Mutational analysis of an antibody Fv designed against Csx16

A phenylalanine in a loop of the target, the CRISPR-associated protein Csx16 from Betaproteobacteria, stood out in the modelled binding site: every heavy-chain CDR of the starting antibody Fv converged on it.

Target sequence: MTTYFVSRHTGAIEWIKQQPQWQIDEFTQHLDVTRIQAGDMVLGTLPLHLAAEVCSRGAKFYFGAVLD

Starting Fv: VH: EVHLLESGGNLVQPGGSLRLSCAASGFTFDSYVMSWVRQAPGKGLEWVSGVNEIFGLIDYADAVKGRFTITRDNSKNTLYLQMNSLRAEDTAIYYCAKHRLFPPPEPDFSWGQGTLVTVSS VL: DIQMTQSPSSLSASVGDRVTITCQASQDIVRMLAWYQQKPGKAPELRIYDTDSLGTGVPSRFSGSGSGTDFTFTISSLQPEDIATYYCQQYVGLLWTFGPGTKVDIK

Computed backbone of the complex, before any changes:
């Protein structure tokens, strides 16, 4: 299981690093959805179509798709 | 125990202003999406506004843009809704709600009991 | 904006009946769909979140299913205390939308 944090917002990145319950494996501003495998977890913000693709690959996405 | 308590609902004339408050306890206030949702008498639920301070996001329903402002004071664990230029169609019970930001152990959605706003001549 | 619809607008059923309510989104909302129960004079209460996850303390007769744009809420054996209006809600991002509601009554 790989946990991704996807955000361009510096405050959000610093906030999640201070949360002891989270172990983030990869921080990125732009998620490469082709790397997503079943059981992975994606936190942060994505366009809705990418959030749908993450879930179709068997991963979980939490919080806020950014709609165009 | 999560607790949300709305206050500030009142009877006002069209064009008037009100400020609603939502006192929150039992959770880490600044780690959740906080929202206002309203319900006109005999009608369905209508989202009004939401804030996610972690990601710096604020948004409003089209019907209230330019008239309502959502704010939060994390030192007081309080969410606010400033309502200006009120109209009869703003008459509703206003609920404060929290939405889970991330997965367990806190995967709940909690609502206050609401505060009534009546806009009438 | 993502529009939500529900069917039916109202229904009557007998105690013990299986009740099914459907909800449709105008675009793919992934699995970010909740179901609420609201009794007269009360705030909405969560029944189902993330399409098919049972809320804390919610009886197991409640369930949800679906994906993409089409979602279903089921009460396996209707009880008198289940008389209420039920709403679906999408929570993709900050802008939430609710279905128009389904009123459930006992015959």
């Amino acid at each position: 299981m790989t946990t991704y944090f996807v955000s361009r917002h510096t405050g959000a990145i610093e906030w999640i690093k201070q949360q002891p319950q989270w172990q983030i494996d990869e921080f990125t501003q732009h998620l490469d959805v082709t790397r997503i495998q079943a059981g992975d977890m994606v936190l942060g913000t994505l366009p809705l179509h990418l959030a749908a693709e993450v879930c179709s690959r068997g991963a979980k996405f939490y919080f806020g798709a950014v709609l165009d | 125990e999560v607790h949300l308590l709305e206050s500030g609902g009142n009877l006002v004339q069209p064009g008037g202003s009100l400020r609603l408050s939502c006192a929150a306890s039992g959770f880490t206030f600044d780690s959740y999406v906080m929202s206002w949702v309203r319900q006109a008498p005999g009608k369905g639920l209508e989202w009004v506004s939401g804030v996610n301070e972690i990601f710096g996001l604020i948004d409003y329903a089209d019907a209230v843009k330019g008239r309502f402002t959502i704010t939060r004071d994390n030192s007081k664990n309080t969410l606010y809704l400033q309502m200006n230029s009120l109209r009869a169609e703003d008459t509703a019970i206003y609920y404060c709600a929290k939405h889970r930001l991330f997965p367990p152990p806190e995967p709940d959605f909690s609502w206050g009991q609401g505060t009534l706003v009546t806009v009438s001549s | 904006d993502i529009q939500m619809t529900q069917s039916p607008s109202s229904l009557s059923a007998s105690v013990g009946d299986r009740v099914t309510i459907t909800c449709q989104a105008s675009q793919d909302i992934v699995r970010m769909l909740a179901w609420y129960q609201q009794k007269p004079g009360k705030a909405p209460e969560l029944r189902i979140y993330d399409t098919d996850s049972l809320g804390t303390g919610v009886p197991s007769r409640f369930s949800g299913s679906g994906s993409g744009t089409d979602f279903t809420f089921t009460i396996s054996s209707l009880q008198p205390e289940d008389i209420a209006t039920y709403y679906c809600q999408q929570y993709v991002g900050l802008l939430w939308t609710f279905g128009p509601g389904t009123k459930v009554d006992i015959k």

All structures and mutational effects described here were computed, not measured. Residues are numbered sequentially along each chain, and each candidate was compared with the parent sequence, the best design up to that point.

(1) Heavy-chain P103R with light-chain V92W was predicted to be severely damaging. Pro103 in CDR-H3 had rested against target Trp22 and Tyr62, and Val92 in CDR-L3 against target Ala65, but the candidate could not be placed reliably. Both replacements were much larger and may have crowded the interface.

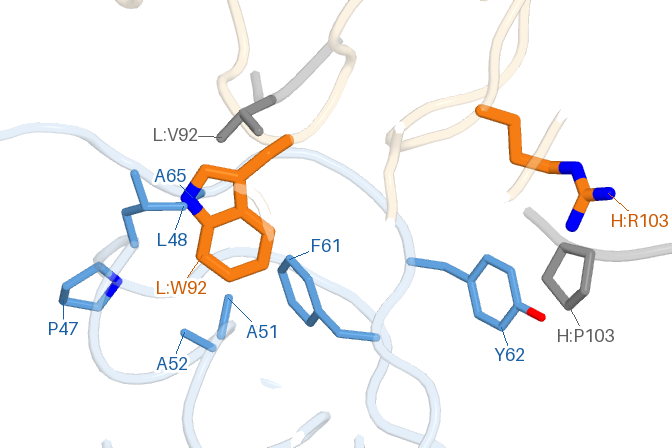
Heavy-chain P103R and light-chain V92W laid onto the parent's pose near target Tyr62 and Ala65, with old side chains gray, new ones orange and target residues blue. Dashes in these pictures mark polar contacts in a single prediction; the text goes by what most predictions agree on, which may be fewer bonds.

(2) Pairing heavy-chain S31T with light-chain V30E was predicted to be damaging. Ser31 had only grazed target Trp15, whereas Val30 had covered Ala51, Ala52 and Cys55 on a target helix. No dependable binding mode emerged; a carboxylate facing that nonpolar patch was a plausible cause, although neither mutation was tested alone.

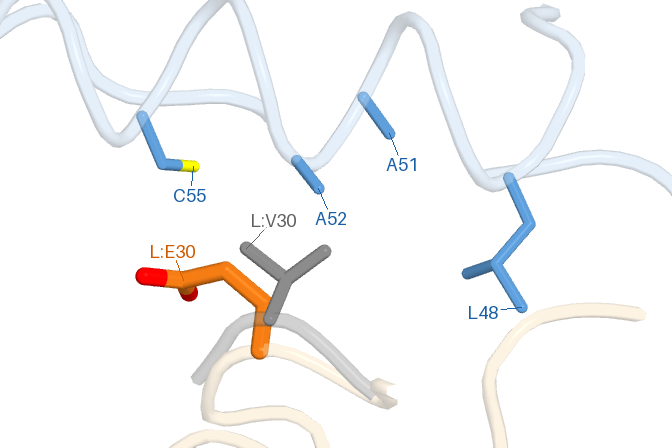
Light-chain V30E beside target Ala51, Ala52 and Cys55.

(3) For heavy-chain S31Y/N52K, the predicted effect was highly damaging. Ser31 had lain at the edge of target Trp15 and Asn52 against target Phe63, the loop phenylalanine. The new complex was uncertain, perhaps because the bulky ring or the long, charged lysine could not be accommodated.

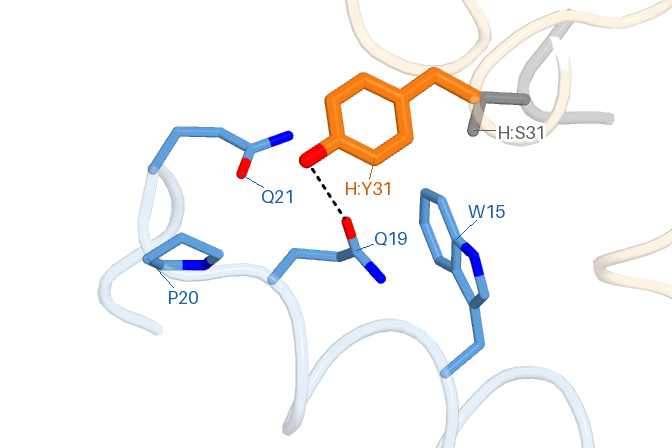
Heavy-chain S31Y near target Trp15, Gln19, Pro20 and Gln21.

(4) Light-chain V30T was predicted to be tolerated but, offering no gain, was not retained. Threonine, similar in shape to valine but more polar, kept the contact with target Cys55 and gave up Ala51 and Ala52. Added packing may have compensated: heavy-chain Phe102 reached target Tyr62 and Phe63, and light-chain Met32 also met Phe63.

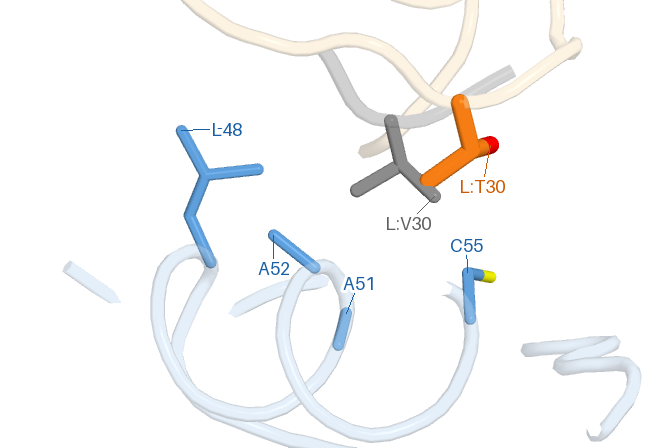
Light-chain V30T with target Leu48, Ala51, Ala52 and Cys55.

(5) Heavy-chain F55W/F102Y was predicted to be severely damaging. Phe55 had nestled among target Phe5, Ala12, Gly44, Thr45 and Phe63, and Phe102 among target Phe5, Trp15, Ile16, Trp22 and Leu43. The candidate found no convincing orientation, suggesting that these largely hydrophobic surroundings could not accept the larger indole, the added hydroxyl, or both.

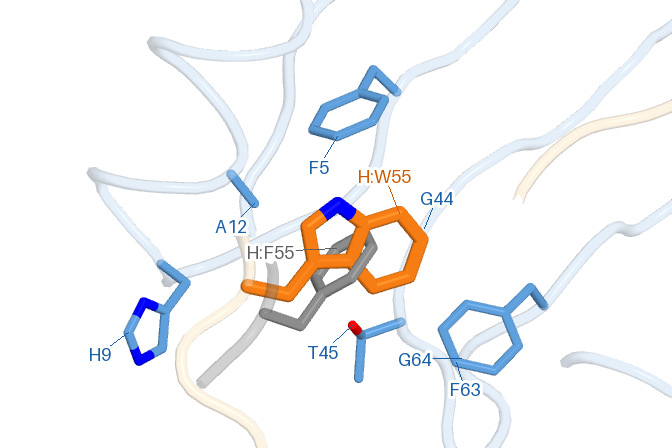
Heavy-chain F55W among target Phe5, Ala12, Thr45 and Phe63.

(6) Heavy-chain S31G was predicted to be neutral and was not kept. Glycine, like serine, merely brushed target Trp15, so the serine side chain probably contributed little.

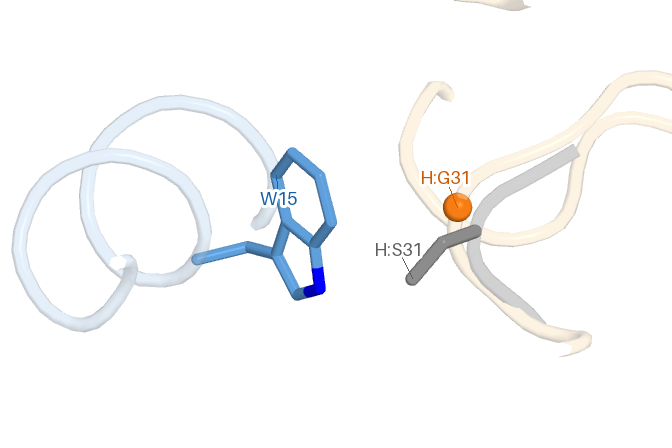
Heavy-chain S31G next to target Trp15.

(7) Heavy-chain S31N/L101A was predicted to be tolerated, leaving the parent sequence unchanged. Shortening Leu101 removed its packing against target Trp15 and most of its contact with Phe63, while Asn31 now lay against Trp15 and formed a hydrogen bond to it. The gain may have offset the loss.

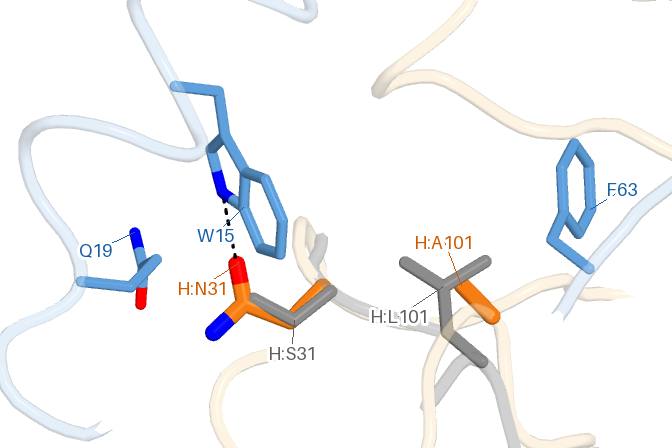
Heavy-chain S31N/L101A with target Trp15, Gln19 and Phe63.

(8) With heavy-chain L57E, the prediction was essentially unchanged, and the parent sequence stood. Leu57 had scarcely reached target Phe63, whereas glutamate lay along target Ala65 and Val66 and hydrogen-bonded to the Val66 backbone. Heavy-chain Asn52 bonded to the target Gly64 backbone, and heavy-chain Phe55 traded target Phe5 for Gly64 and Ala65. Heavy-chain Val33 and Asn52, however, lost their packing against Phe63, so one arrangement apparently replaced another of similar value.

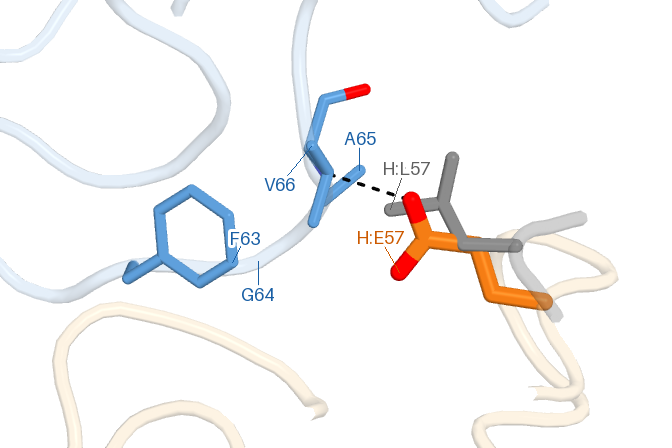
Heavy-chain L57E alongside target Phe63 to Val66.

(9) Heavy-chain I54L/L57S was predicted to be damaging. Ile54 had contacted target Ala12 and Trp15, Leu57 had skimmed target Phe63, and the candidate gave no trustworthy complex. Altered branching at position 54 or lost hydrophobic bulk at 57 could have unsettled CDR-H2.

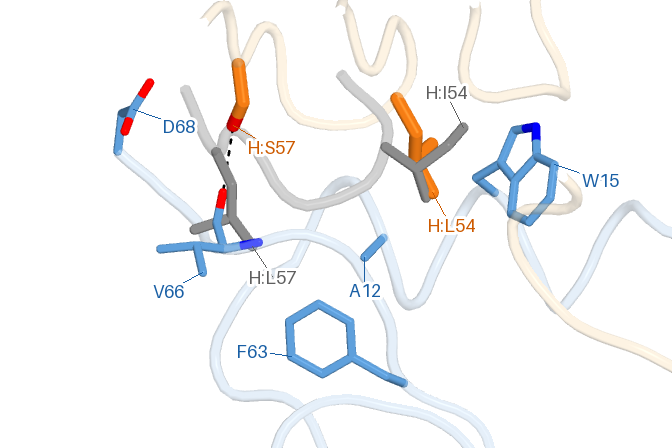
Heavy-chain I54L/L57S near target Ala12, Trp15 and Phe63.

(10) The single mutation heavy-chain I54N was predicted to be damaging. Its contacts could not be assigned with confidence, but exchanging a hydrocarbon for a similarly sized amide probably deprived target Ala12 and Trp15 of a nonpolar partner.

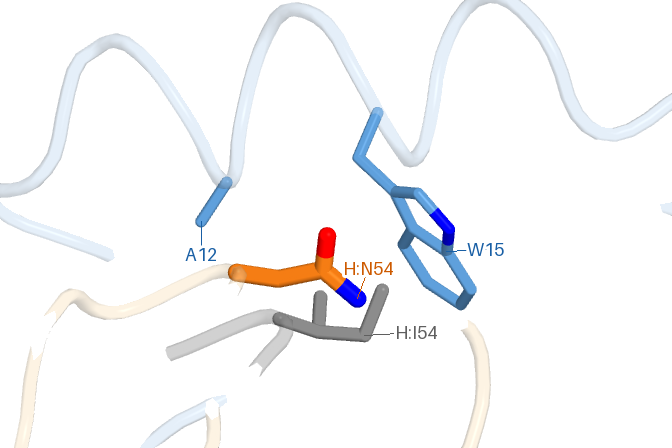
Heavy-chain I54N facing target Ala12 and Trp15.

(11) Light-chain R31Q/M32Q was predicted to be advantageous and became the parent sequence. Met32 had leaned on target Phe61, whereas Gln32 hydrogen-bonded to that residue's backbone; neither Arg31 nor Gln31 made a stable contact. An amide suits the free backbone groups of a strand and may explain the gain, although removing the arginine's charge could also have mattered.

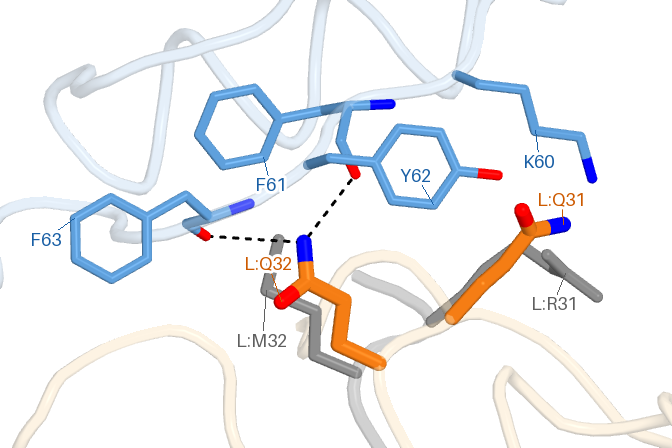
Light-chain R31Q/M32Q beside target Lys60 to Phe63.

(12) Combining heavy-chain V33I with light-chain V30T was predicted to be advantageous, and both were carried forward. The larger Ile33 remained against target Phe63, while Thr30 kept target Ala51 and Cys55 but released Ala52. Light-chain Gln31 gained a hydrogen bond to the target Phe61 backbone and light-chain Val92 reached target Leu48, though the backbone of heavy-chain Ile54 lost a bond to target His9. Since V30T had been neutral earlier, the benefit may have come from isoleucine or from threonine's new glutamine neighbours.

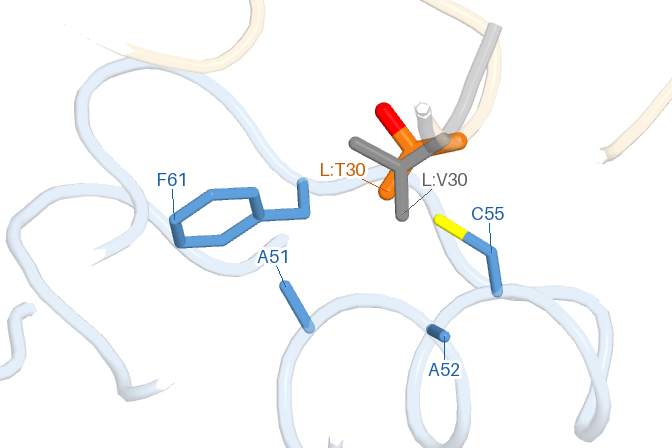
Light-chain V30T with target Ala51, Ala52, Cys55 and Phe61.

(13) Heavy-chain N52F/F102I had a damaging predicted effect. Phe52 abandoned target Phe63 and only glanced off Trp15. Ile102 retained target Trp22 and Leu43 but lost Phe5, Trp15, Ile16, Gly44, Tyr62 and Phe63. Although heavy-chain Phe55 picked up target Trp15, the smaller isoleucine apparently left the hydrophobic pocket underfilled; its share of the damage could not be separated from that of Phe52.

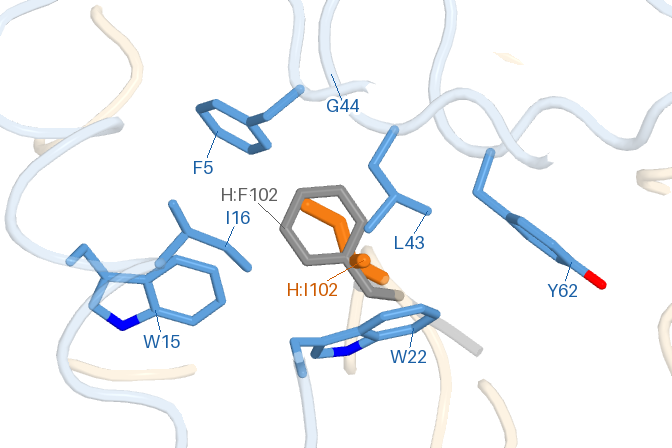
Heavy-chain F102I among target Phe5, Trp15, Trp22 and Leu43.

(14) Heavy-chain P103V with light-chain V92A was predicted to be highly damaging. Val103 kept target Tyr62 but lost Met41. Val92 had packed against target Leu48 and shared a backbone hydrogen bond with target Ala65; alanine lost that bond and barely reached target Leu48 and Gly64. New packing between heavy-chain Ser31 and target Trp15 did not compensate. Removing proline may also have loosened CDR-H3.

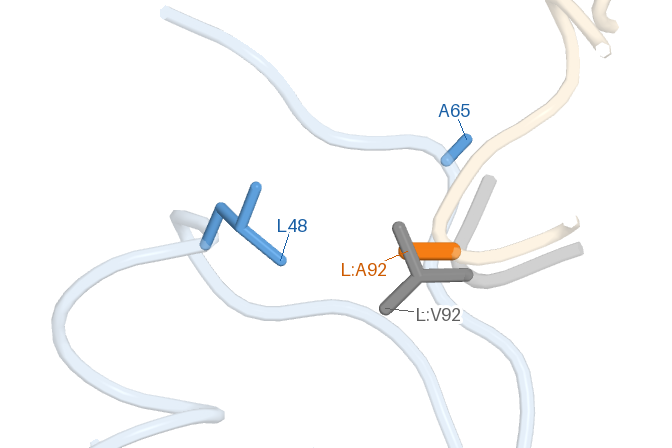
Light-chain V92A near target Leu48 and Ala65.

(15) Light-chain D28V was predicted to be advantageous and was adopted. Asp28 had sat against target Ala52, yet valine made only marginal contact with Ala52 and Leu48, so its own packing did not explain the result. The gain may have reflected removal of a charge beside a nonpolar helix, or new contacts of light-chain Ile2 with target Leu48 and light-chain Thr30 with target Phe61.

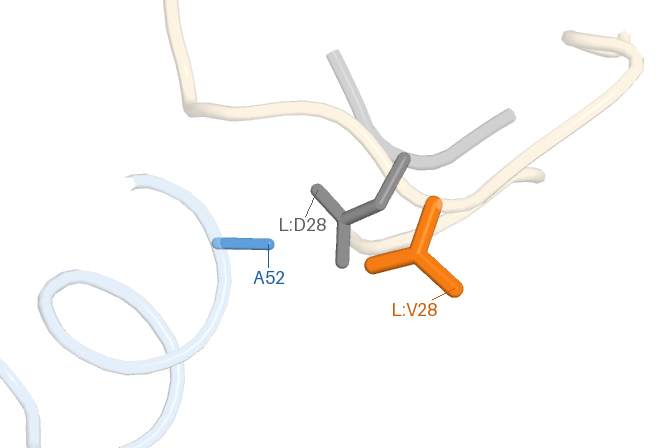
Light-chain D28V next to target Ala52.

(16) Light-chain G93I was predicted to be tolerated without benefit and was not kept. Glycine had lightly touched target Phe63, Gly64 and Ala65, whereas isoleucine settled against Ala65 and Leu67. Heavy-chain Pro103 gained target Leu43, and light-chain Asp50 hydrogen-bonded to target Tyr62. Light-chain Val92 lost its packing against Ala65, however, which may have offset these additions.

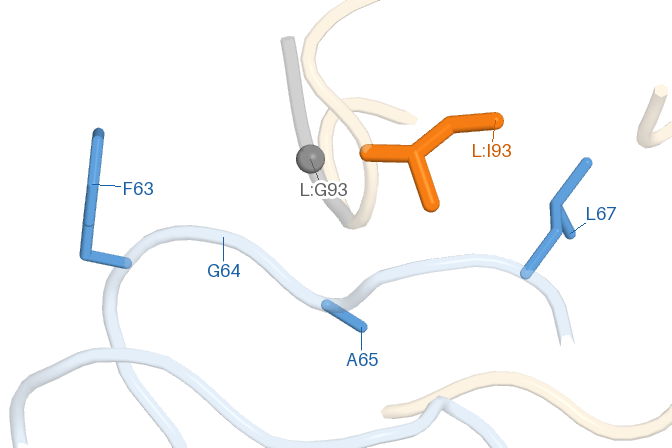
Light-chain G93I with target Phe63, Gly64, Ala65 and Leu67.

The best design overall was candidate 15, which carried heavy-chain V33I and light-chain D28V/V30T/R31Q/M32Q. It was predicted to be far better than the starting Fv, and its interface was modelled with confidence.

Final Fv: VH: EVHLLESGGNLVQPGGSLRLSCAASGFTFDSYIMSWVRQAPGKGLEWVSGVNEIFGLIDYADAVKGRFTITRDNSKNTLYLQMNSLRAEDTAIYYCAKHRLFPPPEPDFSWGQGTLVTVSS VL: DIQMTQSPSSLSASVGDRVTITCQASQVITQQLAWYQQKPGKAPELRIYDTDSLGTGVPSRFSGSGSGTDFTFTISSLQPEDIATYYCQQYVGLLWTFGPGTKVDIK

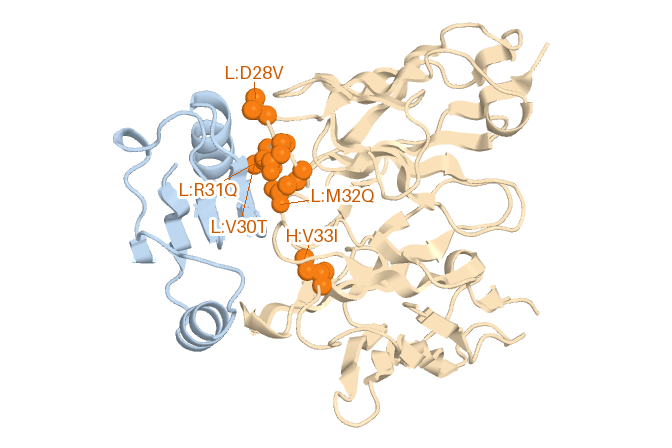
The whole final complex, with the target pale blue, the binder pale orange and side chains that differ from the start as orange spheres.

The predictions favored a hydrophobic heavy-chain core: Phe55 and Phe102 in the region lined by target Phe5, Trp15, Trp22 and Phe63, Ile54 against target Ala12 and Trp15, and Ile33 and a compact Asn52 against target Phe63. From the light chain they favored amides at positions 31 and 32, which in the final model bonded to the target backbone at Phe61 and Phe63, and small, uncharged, branched residues at 28 and 30 beside the target helix. Heavy-chain Pro103 and light-chain Val92 were best retained, although they were only ever changed together. Heavy-chain positions 31, 57 and 101 and light-chain position 93 allowed some variation. The predictions disfavored a polar amide at heavy-chain 54 and, on the evidence of paired mutations only, replacement of the core phenylalanines, bulk at heavy-chain 52 and a negative charge at light-chain 30.